Client: The target is a HigB family toxin from a type II toxin-antitoxin system of Bradyrhizobium sp.: MVVIGTDIVERFFAERAGHRGIDAARAQYRAWLAIAEASEWRTPQDVKRSHPKASILKGGRVVFNIKANDYRLIALVQYRDGVLMIRFFGDHDDYDKVDAETV

The starting binder is a nanobody: QVQLQESGGGLVQAGSSLRLACAATGSTFQIPDAGWYRQAPGKQRGMVAIITSSGKLKYADSVKGRFTISRDNAKNTVYLQMNSLKPEDTATYYCHALVYKVGISGGYFYSYWGQGTQVTVSS

Modelled complex:
């Protein structure tokens, strides 16, 4: 997949530099990014095979868990085009404040 | 409040070239990720070309070797050079940009779309 919107996630971690667990979370995000960039997800089932705990939503949205349940990454996946748009990245409390199907 | 304005569309004959431009205006920063999409009547909007914040490029298979996306950061403008145009390239072309929204505890992008520019290629 070509992944766009990575600056949102890198900014999130830069703003929290030195906080407990942030370096580990960033490492797990970058591991997720490496898998996504190496993958050719053509259907939501391909995403579920790669990430069984991912939530498949309406409108091409997928919710990934980063560092177990600590962080949510909401992606808009354009399966036909091989494009993944990162739409949101945040902790559990931040996630509760957004509509994952429309962000 | 970012606004995207496309220009450079028109009616041309097959084999012609066009250059589309997408200028970002408003209180925006540099556009980190941008792309061109197109929609023909009765079809879904599809990706034509993407340029990422790191400068990675992706093209639809139907336009590879004919179209080139580029960016001028000083002008905050994204271009699509379209060579060897075919009737199948007839569509409304939309500029798309992802812009980081500041001031939210979590981070998310605002997705911006231009109004579109018509490209019509006659045989």
């Amino acid at each position: 997949m070509v992944v766009i919107g990575t600056d949102i996630v890198e900014r999130f971690f830069a703003e929290r530099a030195g906080h407990r667990g942030i370096d580990a979370a960033r490492a797990q995000y970058r591991a997720w990014l490496a898998i996504a960039e190496a993958s050719e997800w053509r259907t939501p089932q391909d995403v579920k095979r790669s990430h069984p705990k991912a939530s498949i939503l309406k409108g091409g949205r997928v919710v990934f868990n980063i560092k177990a349940n600590d962080y949510r990454l909401i992606a808009l996946v354009q399966y036909r085009d091989g494009v993944l748009m990162i739409r949101f990245f945040g902790d559990h409390d931040d996630y509760d404040k957004v509509d994952a199907e429309t962000v | 409040q970012v606004q995207l304005q496309e220009s450079g569309g028109g009616l041309v004959q097959a084999g012609s070239s066009l250059r589309l431009a997408c200028a970002a205006t408003g209180s925006t920063f540099q556009i980190p990720d941008a792309g061109w999409y197109r929609q023909a009547p009765g079809k879904q909007r599809g990706m034509v070309a993407i340029i990422t914040s790191s400068g990675k490029l992706k093209y639809a298979d139907s336009v590879k070797g004919r179209f080139t996306i580029s960016r001028d950061n000083a002008k905050n403008t994204v271009y699509l050079q379209m060579n060897s145009l075919k009737p199948e390239d007839t569509a409304t072309y939309y500029c798309h940009a992802l812009v980081y929204k500041v001031g939210i505890s979590g981070g998310y992008f605002y997705s911006y779309w231009g109004q579109g520019t018509q490209v019509t290629v006659s045989s």

Where do they meet?

Consultant: The nanobody covers the target's strand residues V2 to I4, V83 and M85 to F89, along with helix residues including D7, I8, R11, E37 and D94. CDR3 pairs backbone to backbone with target R87 and F89, while CDR1, CDR2 and the framework cover the rest. Numbering is sequential along each chain. All structures and binding outcomes here come from a model, and none is a measurement.

Client: The first mutant is I50L/F109L/S111R. Binder I50 rests on target V83, F109 lies against target G5, D7 and I8, and S111 grazes target R87.

Consultant: The set is predicted to be neutral, so the starting design remains the incumbent, the best so far. L50 and L109 keep most of the old contacts. R111 reaches target M85 and R87, but sits beside a like charge, which may offset the added contact.

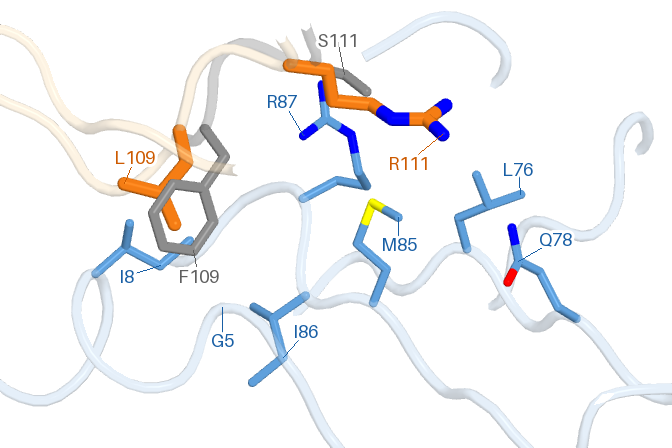
F109L and S111R near target I8, M85 and R87, with old side chains gray, new ones orange and target residues blue. Each close-up shows one of several predicted models, with close polar atoms joined by dashes; the text goes by what most predictions agree on, which may be fewer bonds.

Client: What about D33N in CDR1? The aspartate touches target I4 and hydrogen-bonds to the G5 backbone, close to the negative D7.

Consultant: It is predicted to be tolerated, without displacing the incumbent. N33 keeps target I4 and bonds to D7 instead of G5. Relief from charge repulsion may balance the lost backbone bond.

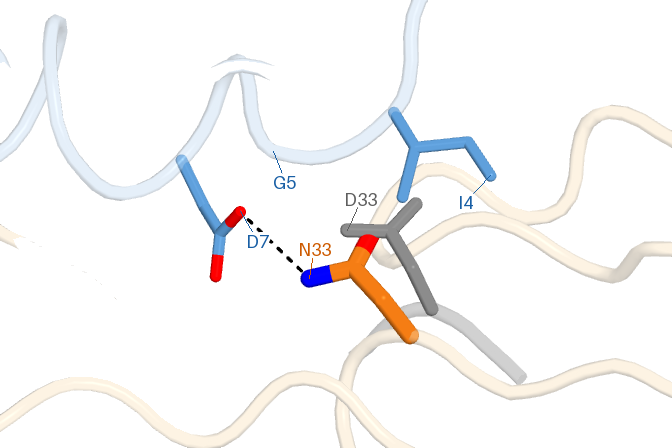
D33N beside target I4, G5 and D7.

Client: And T52Q in CDR2, where threonine only brushes target V2, V3 and I4?

Consultant: Computed binding holds level. Q52 gains a hydrogen bond to the target's V3 backbone, but binder K56 loses its salt bridge to target E37, so the changes may cancel.

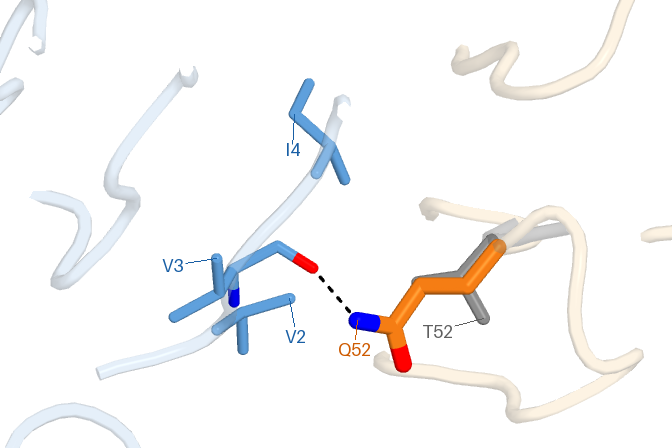
T52Q beside target V2, V3 and I4.

Client: K58F? That lysine lies across target V2, G82 and V83.

Consultant: The predicted effect is positive, and this mutant becomes the incumbent. F58 touches only target V2, so the gain doesn't come from a wider footprint. A ring probably suits that nonpolar spot better than a charged chain.

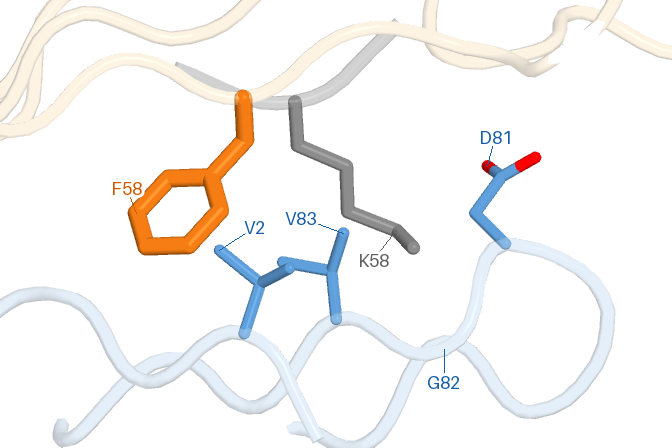
K58F among target V2, D81, G82 and V83.

Client: Then F58H, changing the ring that sits on target V2?

Consultant: That is predicted to be neutral, and F58 stays. Histidine keeps the same contact, suggesting that a more polar ring can do the job too.

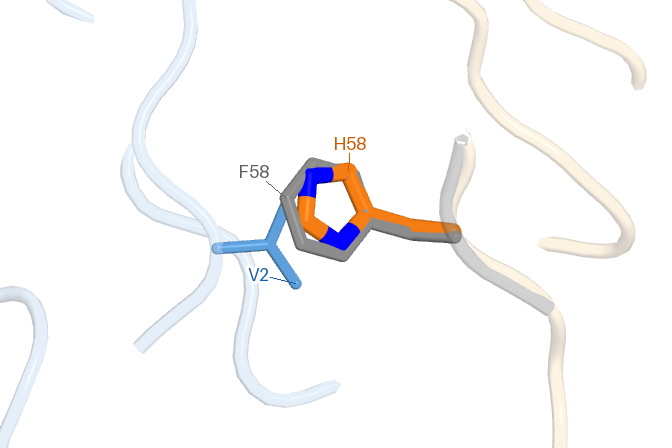
F58H against target V2.

Client: How does K56H fare? The lysine forms the salt bridge with target E37.

Consultant: It is predicted to be strongly deleterious. H56, shorter and mostly uncharged, finds no lasting partner on the target. Reach and positive charge probably matter, though T52Q loses the same bridge at no evident cost, so the bridge alone may not explain the drop.

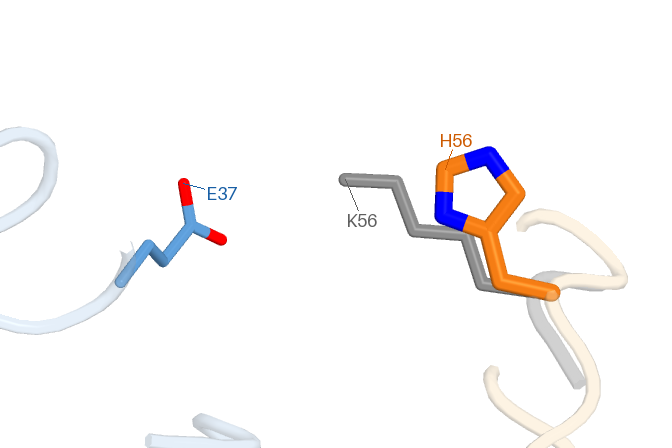
K56H near target E37.

Client: Take D33W/Y108I. D33 holds target I4 and G5, and Y108 in CDR3 lies on target F88, V98 and V103.

Consultant: Computed binding goes down sharply. The mutant has no reliable placement on the target, so its contacts can't be read. Tryptophan may be too bulky for position 33, but the two swaps aren't separated.

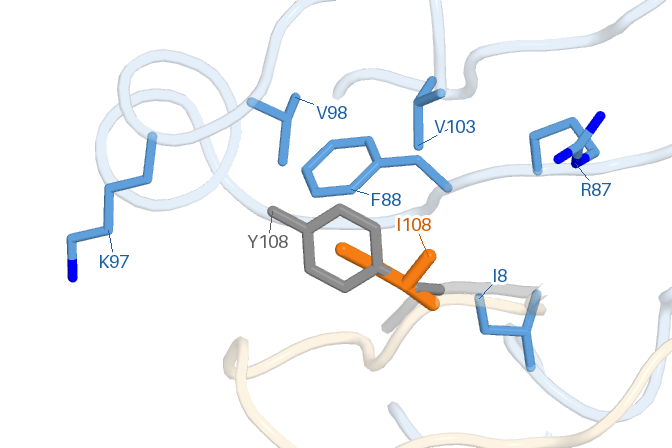
Y108I with target F88, V98 and V103.

Client: S53R/F58V? In the incumbent, S53 skims target D7 and F58 covers target V2.

Consultant: The predicted effect is negative. R53 forms no salt bridge with target D7, and V58 still touches V2. Losing the ring could cost packing, although the arginine could equally be responsible.

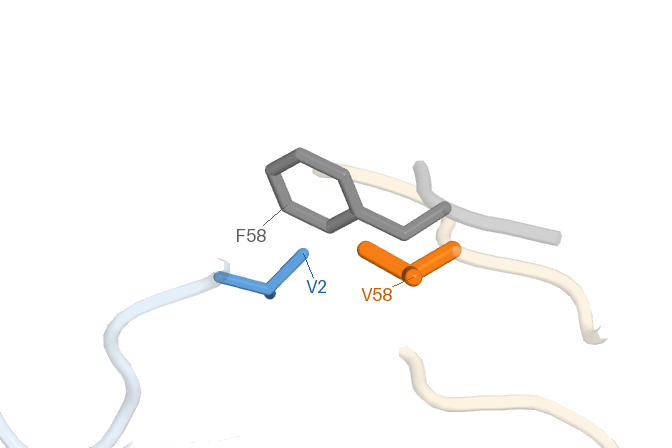
F58V against target V2.

Client: What of H96N? This CDR3 histidine leans on target M85.

Consultant: It is predicted to be damaging. N96 hardly reaches the methionine, and binder S111 loses a hydrogen bond to target R87. The smaller, polar side chain likely leaves M85 poorly covered.

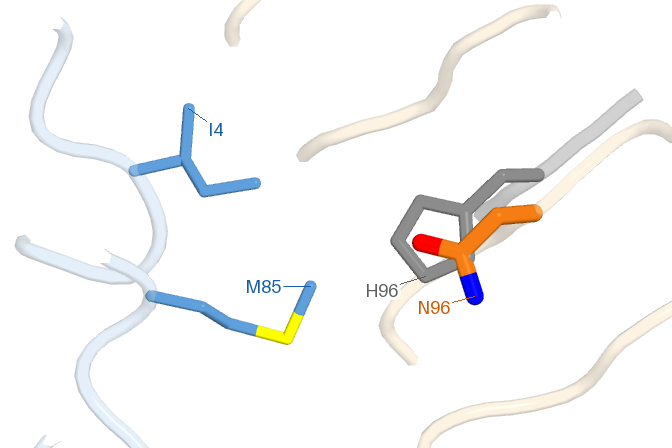
H96N near target I4 and M85.

Client: And H96Y/L98Q/G107M? H96 meets target M85, L98 meets target I4, and G107 pairs with the target's F89 backbone.

Consultant: Together they are predicted to be tolerated, and the incumbent stands. Y96 keeps target M85, Q98 trades I4 for hydrogen bonds to the I86 backbone and R87, and M107 adds I8 and F12 while keeping its backbone pairing. These extra contacts bring no clear predicted gain.

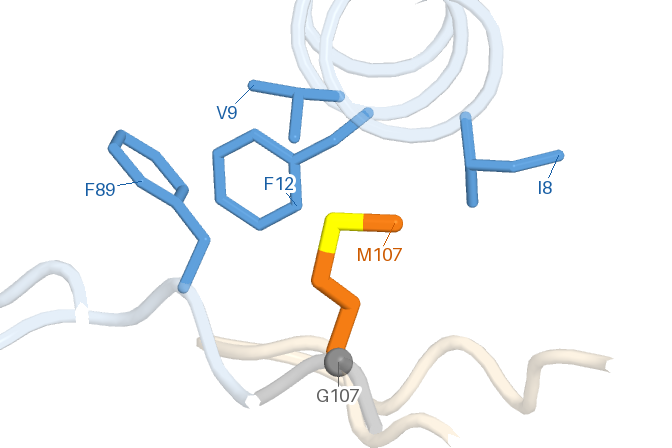
G107M near target I8, F12 and F89.

Client: Now D33R/Y100W/G106N. D33 sits at target I4 and G5, Y100 rests on target I8 and R11, and G106 grazes target F88, F89 and D94.

Consultant: The predicted effect is strongly negative, and no trustworthy pose emerges. As with D33W/Y108I, a large residue occupies position 33. That suggests crowding, but the other swaps may contribute.

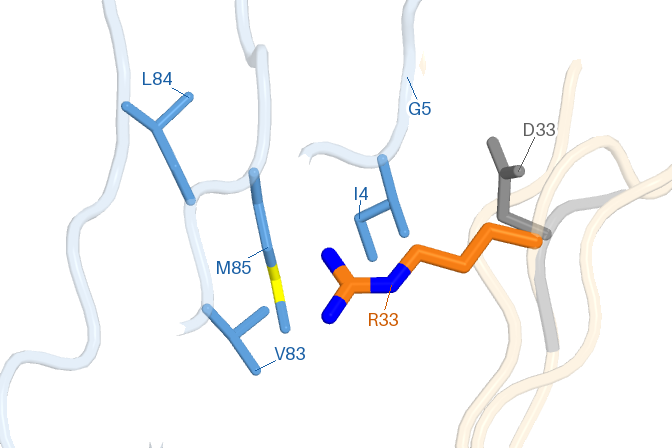
D33R laid onto the earlier design's pose, near target I4, G5 and M85.

Client: G106L/F109G? G106 has only those faint contacts, while F109 covers target G5, D7 and I8 and bonds to R87 through its backbone.

Consultant: The pair is predicted to be advantageous and gives the new incumbent. L106 reaches target E15, G109 keeps the backbone pairing with R87, and binder Y100 now touches target D7. Removing the ring may let the loop settle differently, but neither swap can be credited alone.

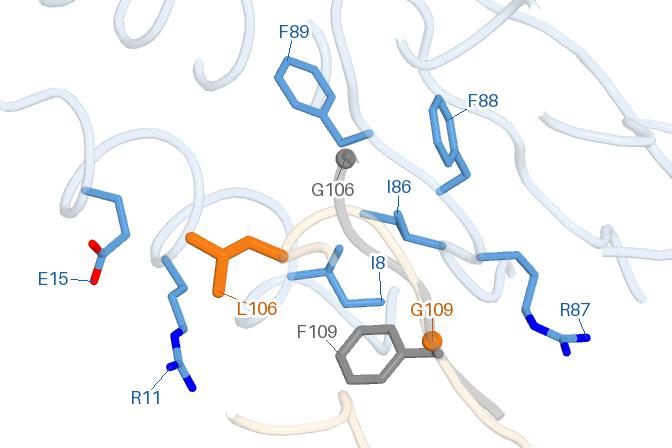
F109G and G106L near target I8, E15, R87 and F89.

Client: What happens with Y100P? The tyrosine now lies along target D7, I8 and R11.

Consultant: Computed binding is essentially unchanged, so Y100 is kept. Proline touches the same residues, implying that an aromatic ring isn't required. Binder K101 gains a backbone hydrogen bond to target R11, while L106 leaves target E15.

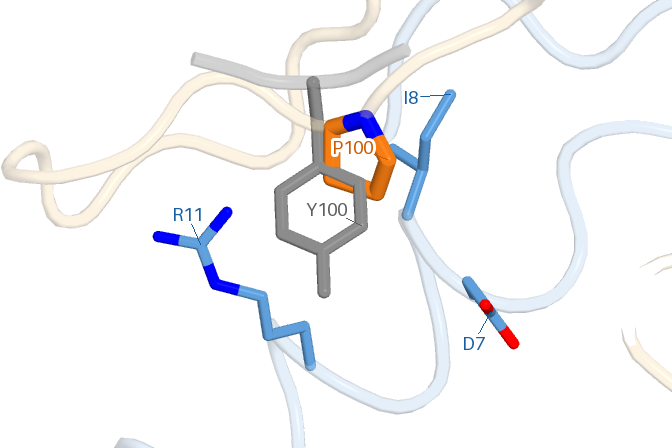
Y100P along target D7, I8 and R11.

Client: And D33L on its own, replacing the contact with target I4 and the bond to G5?

Consultant: It is predicted to be severely damaging. Leucine still touches target I4, but its side chain cannot hydrogen-bond. Since the similarly sized asparagine is tolerated, this position appears to need a short polar group more than a charge.

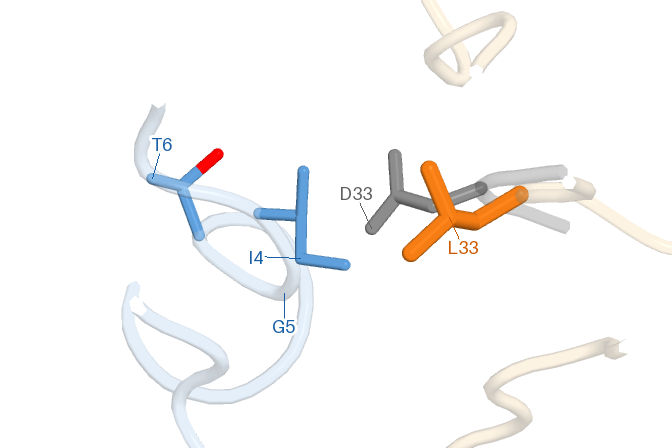
D33L beside target I4, G5 and T6.

Client: Consider G107H/Y108L/Y110F. G107 pairs with target F89, Y108 covers target F88, V98 and V103, and Y110 has no stable target contact.

Consultant: This is predicted to be beneficial, and it takes over as incumbent. H107 keeps the backbone pairing, lies against target F12 and E15, and hydrogen-bonds to E15. L108 retains only target F88, F110 stays out of contact, and L106 shifts toward target D94. Histidine's mix of ring and polar groups is a plausible source of the gain, though it isn't isolated.

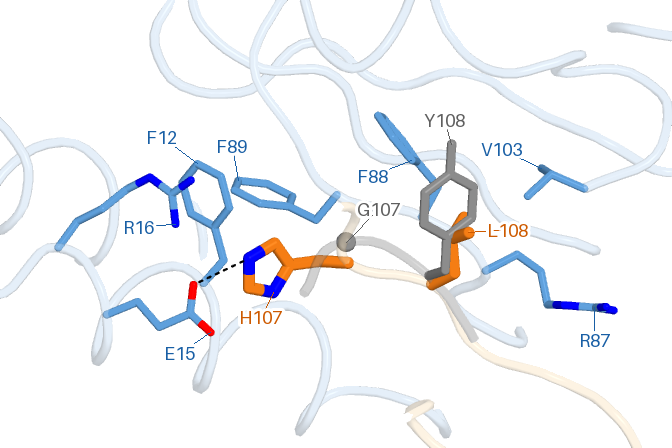
G107H and Y108L near target F12, E15, F88 and F89.

Client: D33E/L106M/G109L? D33 holds target I4 and G5, L106 touches target D94 and K97, and G109 bonds to target R87.

Consultant: Computed binding goes down steeply. E33 loses target I4 and the G5 hydrogen bond, and puts its charge near D7. M106 keeps only target K97, while L109 adds G5 and I8. Given D33L, the longer acid is my main suspect, but the other swaps aren't cleared.

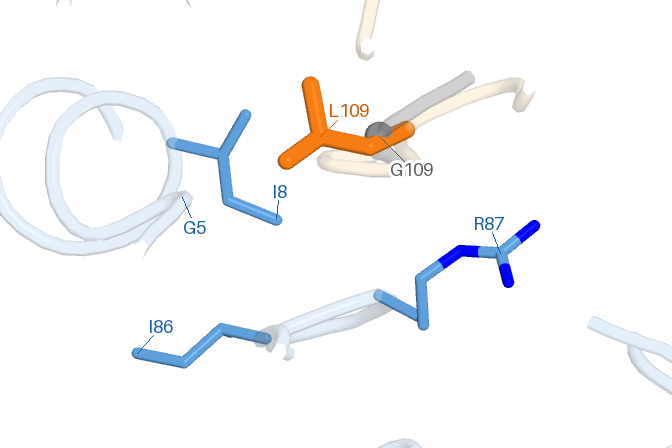
G109L near target G5, I8 and R87.

Client: How about L98T/Y100E? L98 sits on target I4, and Y100 on target I8 and R11.

Consultant: The pair is predicted to be deleterious. E100 makes a salt bridge with target R11, but T98 scarcely reaches I4, and binder H107 no longer lies against target E15. An exposed salt bridge may not repay the lost packing.

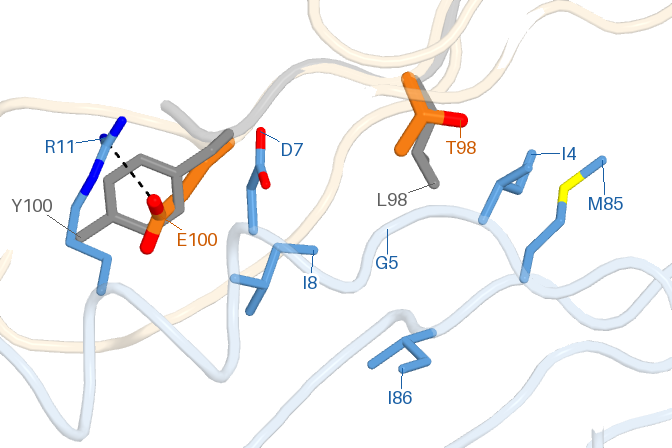
Y100E and L98T near target I4, I8 and R11.

Client: And I50V, where isoleucine spans target V2 and V83?

Consultant: The predicted effect is negative. V50 keeps target V2 but loses V83, and binder Y37 loses its hydrogen bond to target Q78. Valine is probably just too short to bridge the nonpolar patch.

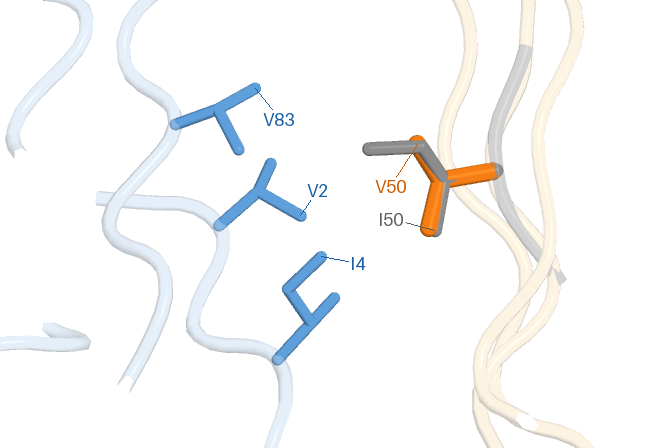
I50V near target V2, I4 and V83.

Client: Which design comes out best overall?

Consultant: The one carrying K58F/G106L/G107H/Y108L/F109G/Y110F. Its predicted binding is far better than the starting design's, and its interface is modelled with confidence.

Its sequence is: QVQLQESGGGLVQAGSSLRLACAATGSTFQIPDAGWYRQAPGKQRGMVAIITSSGKLFYADSVKGRFTISRDNAKNTVYLQMNSLKPEDTATYYCHALVYKVGISLHLGFSYWGQGTQVTVSS

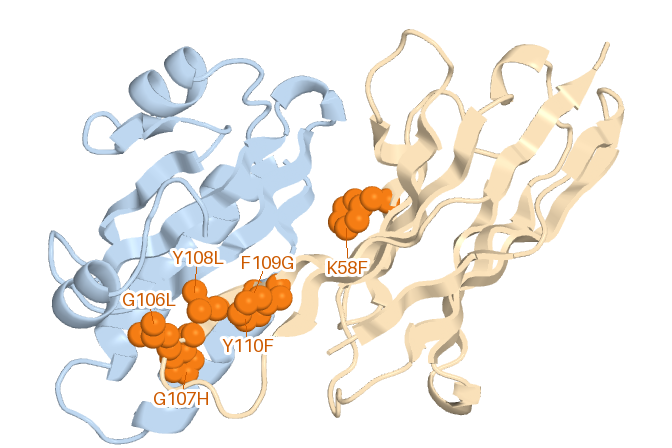
The whole final complex, with the target pale blue, the binder pale orange and side chains that differ from the start as orange spheres.

Client: So what does this target want from a binder?

Consultant: The predictions favor nonpolar cover over its strands: binder I50 spanning target V2 and V83, a ring at 58 on V2, a ring at 96 on M85, and L98 on I4. They also favor a short polar residue, aspartate or asparagine, at binder 33, and lysine at 56 facing target E37.

In CDR3, they favor backbone pairing from binder 107 and 109 to target F89 and R87. The best combination has histidine at 107 against target F12 and E15, leucines at 106 and 108, and glycine at 109, although these are supported only in groups. Position 100 covers target I8 and R11 with either tyrosine or proline. Framework residues Y37, Q44, R45 and M47 complete the modelled interface at target Q78, R80 and D81.

The predictions argue against a greasy residue at binder 33, and probably a longer one, as well as histidine at 56 and smaller side chains at 50 or 96. An added hydrogen bond or salt bridge is no assurance of better computed binding when existing contacts are lost along the way.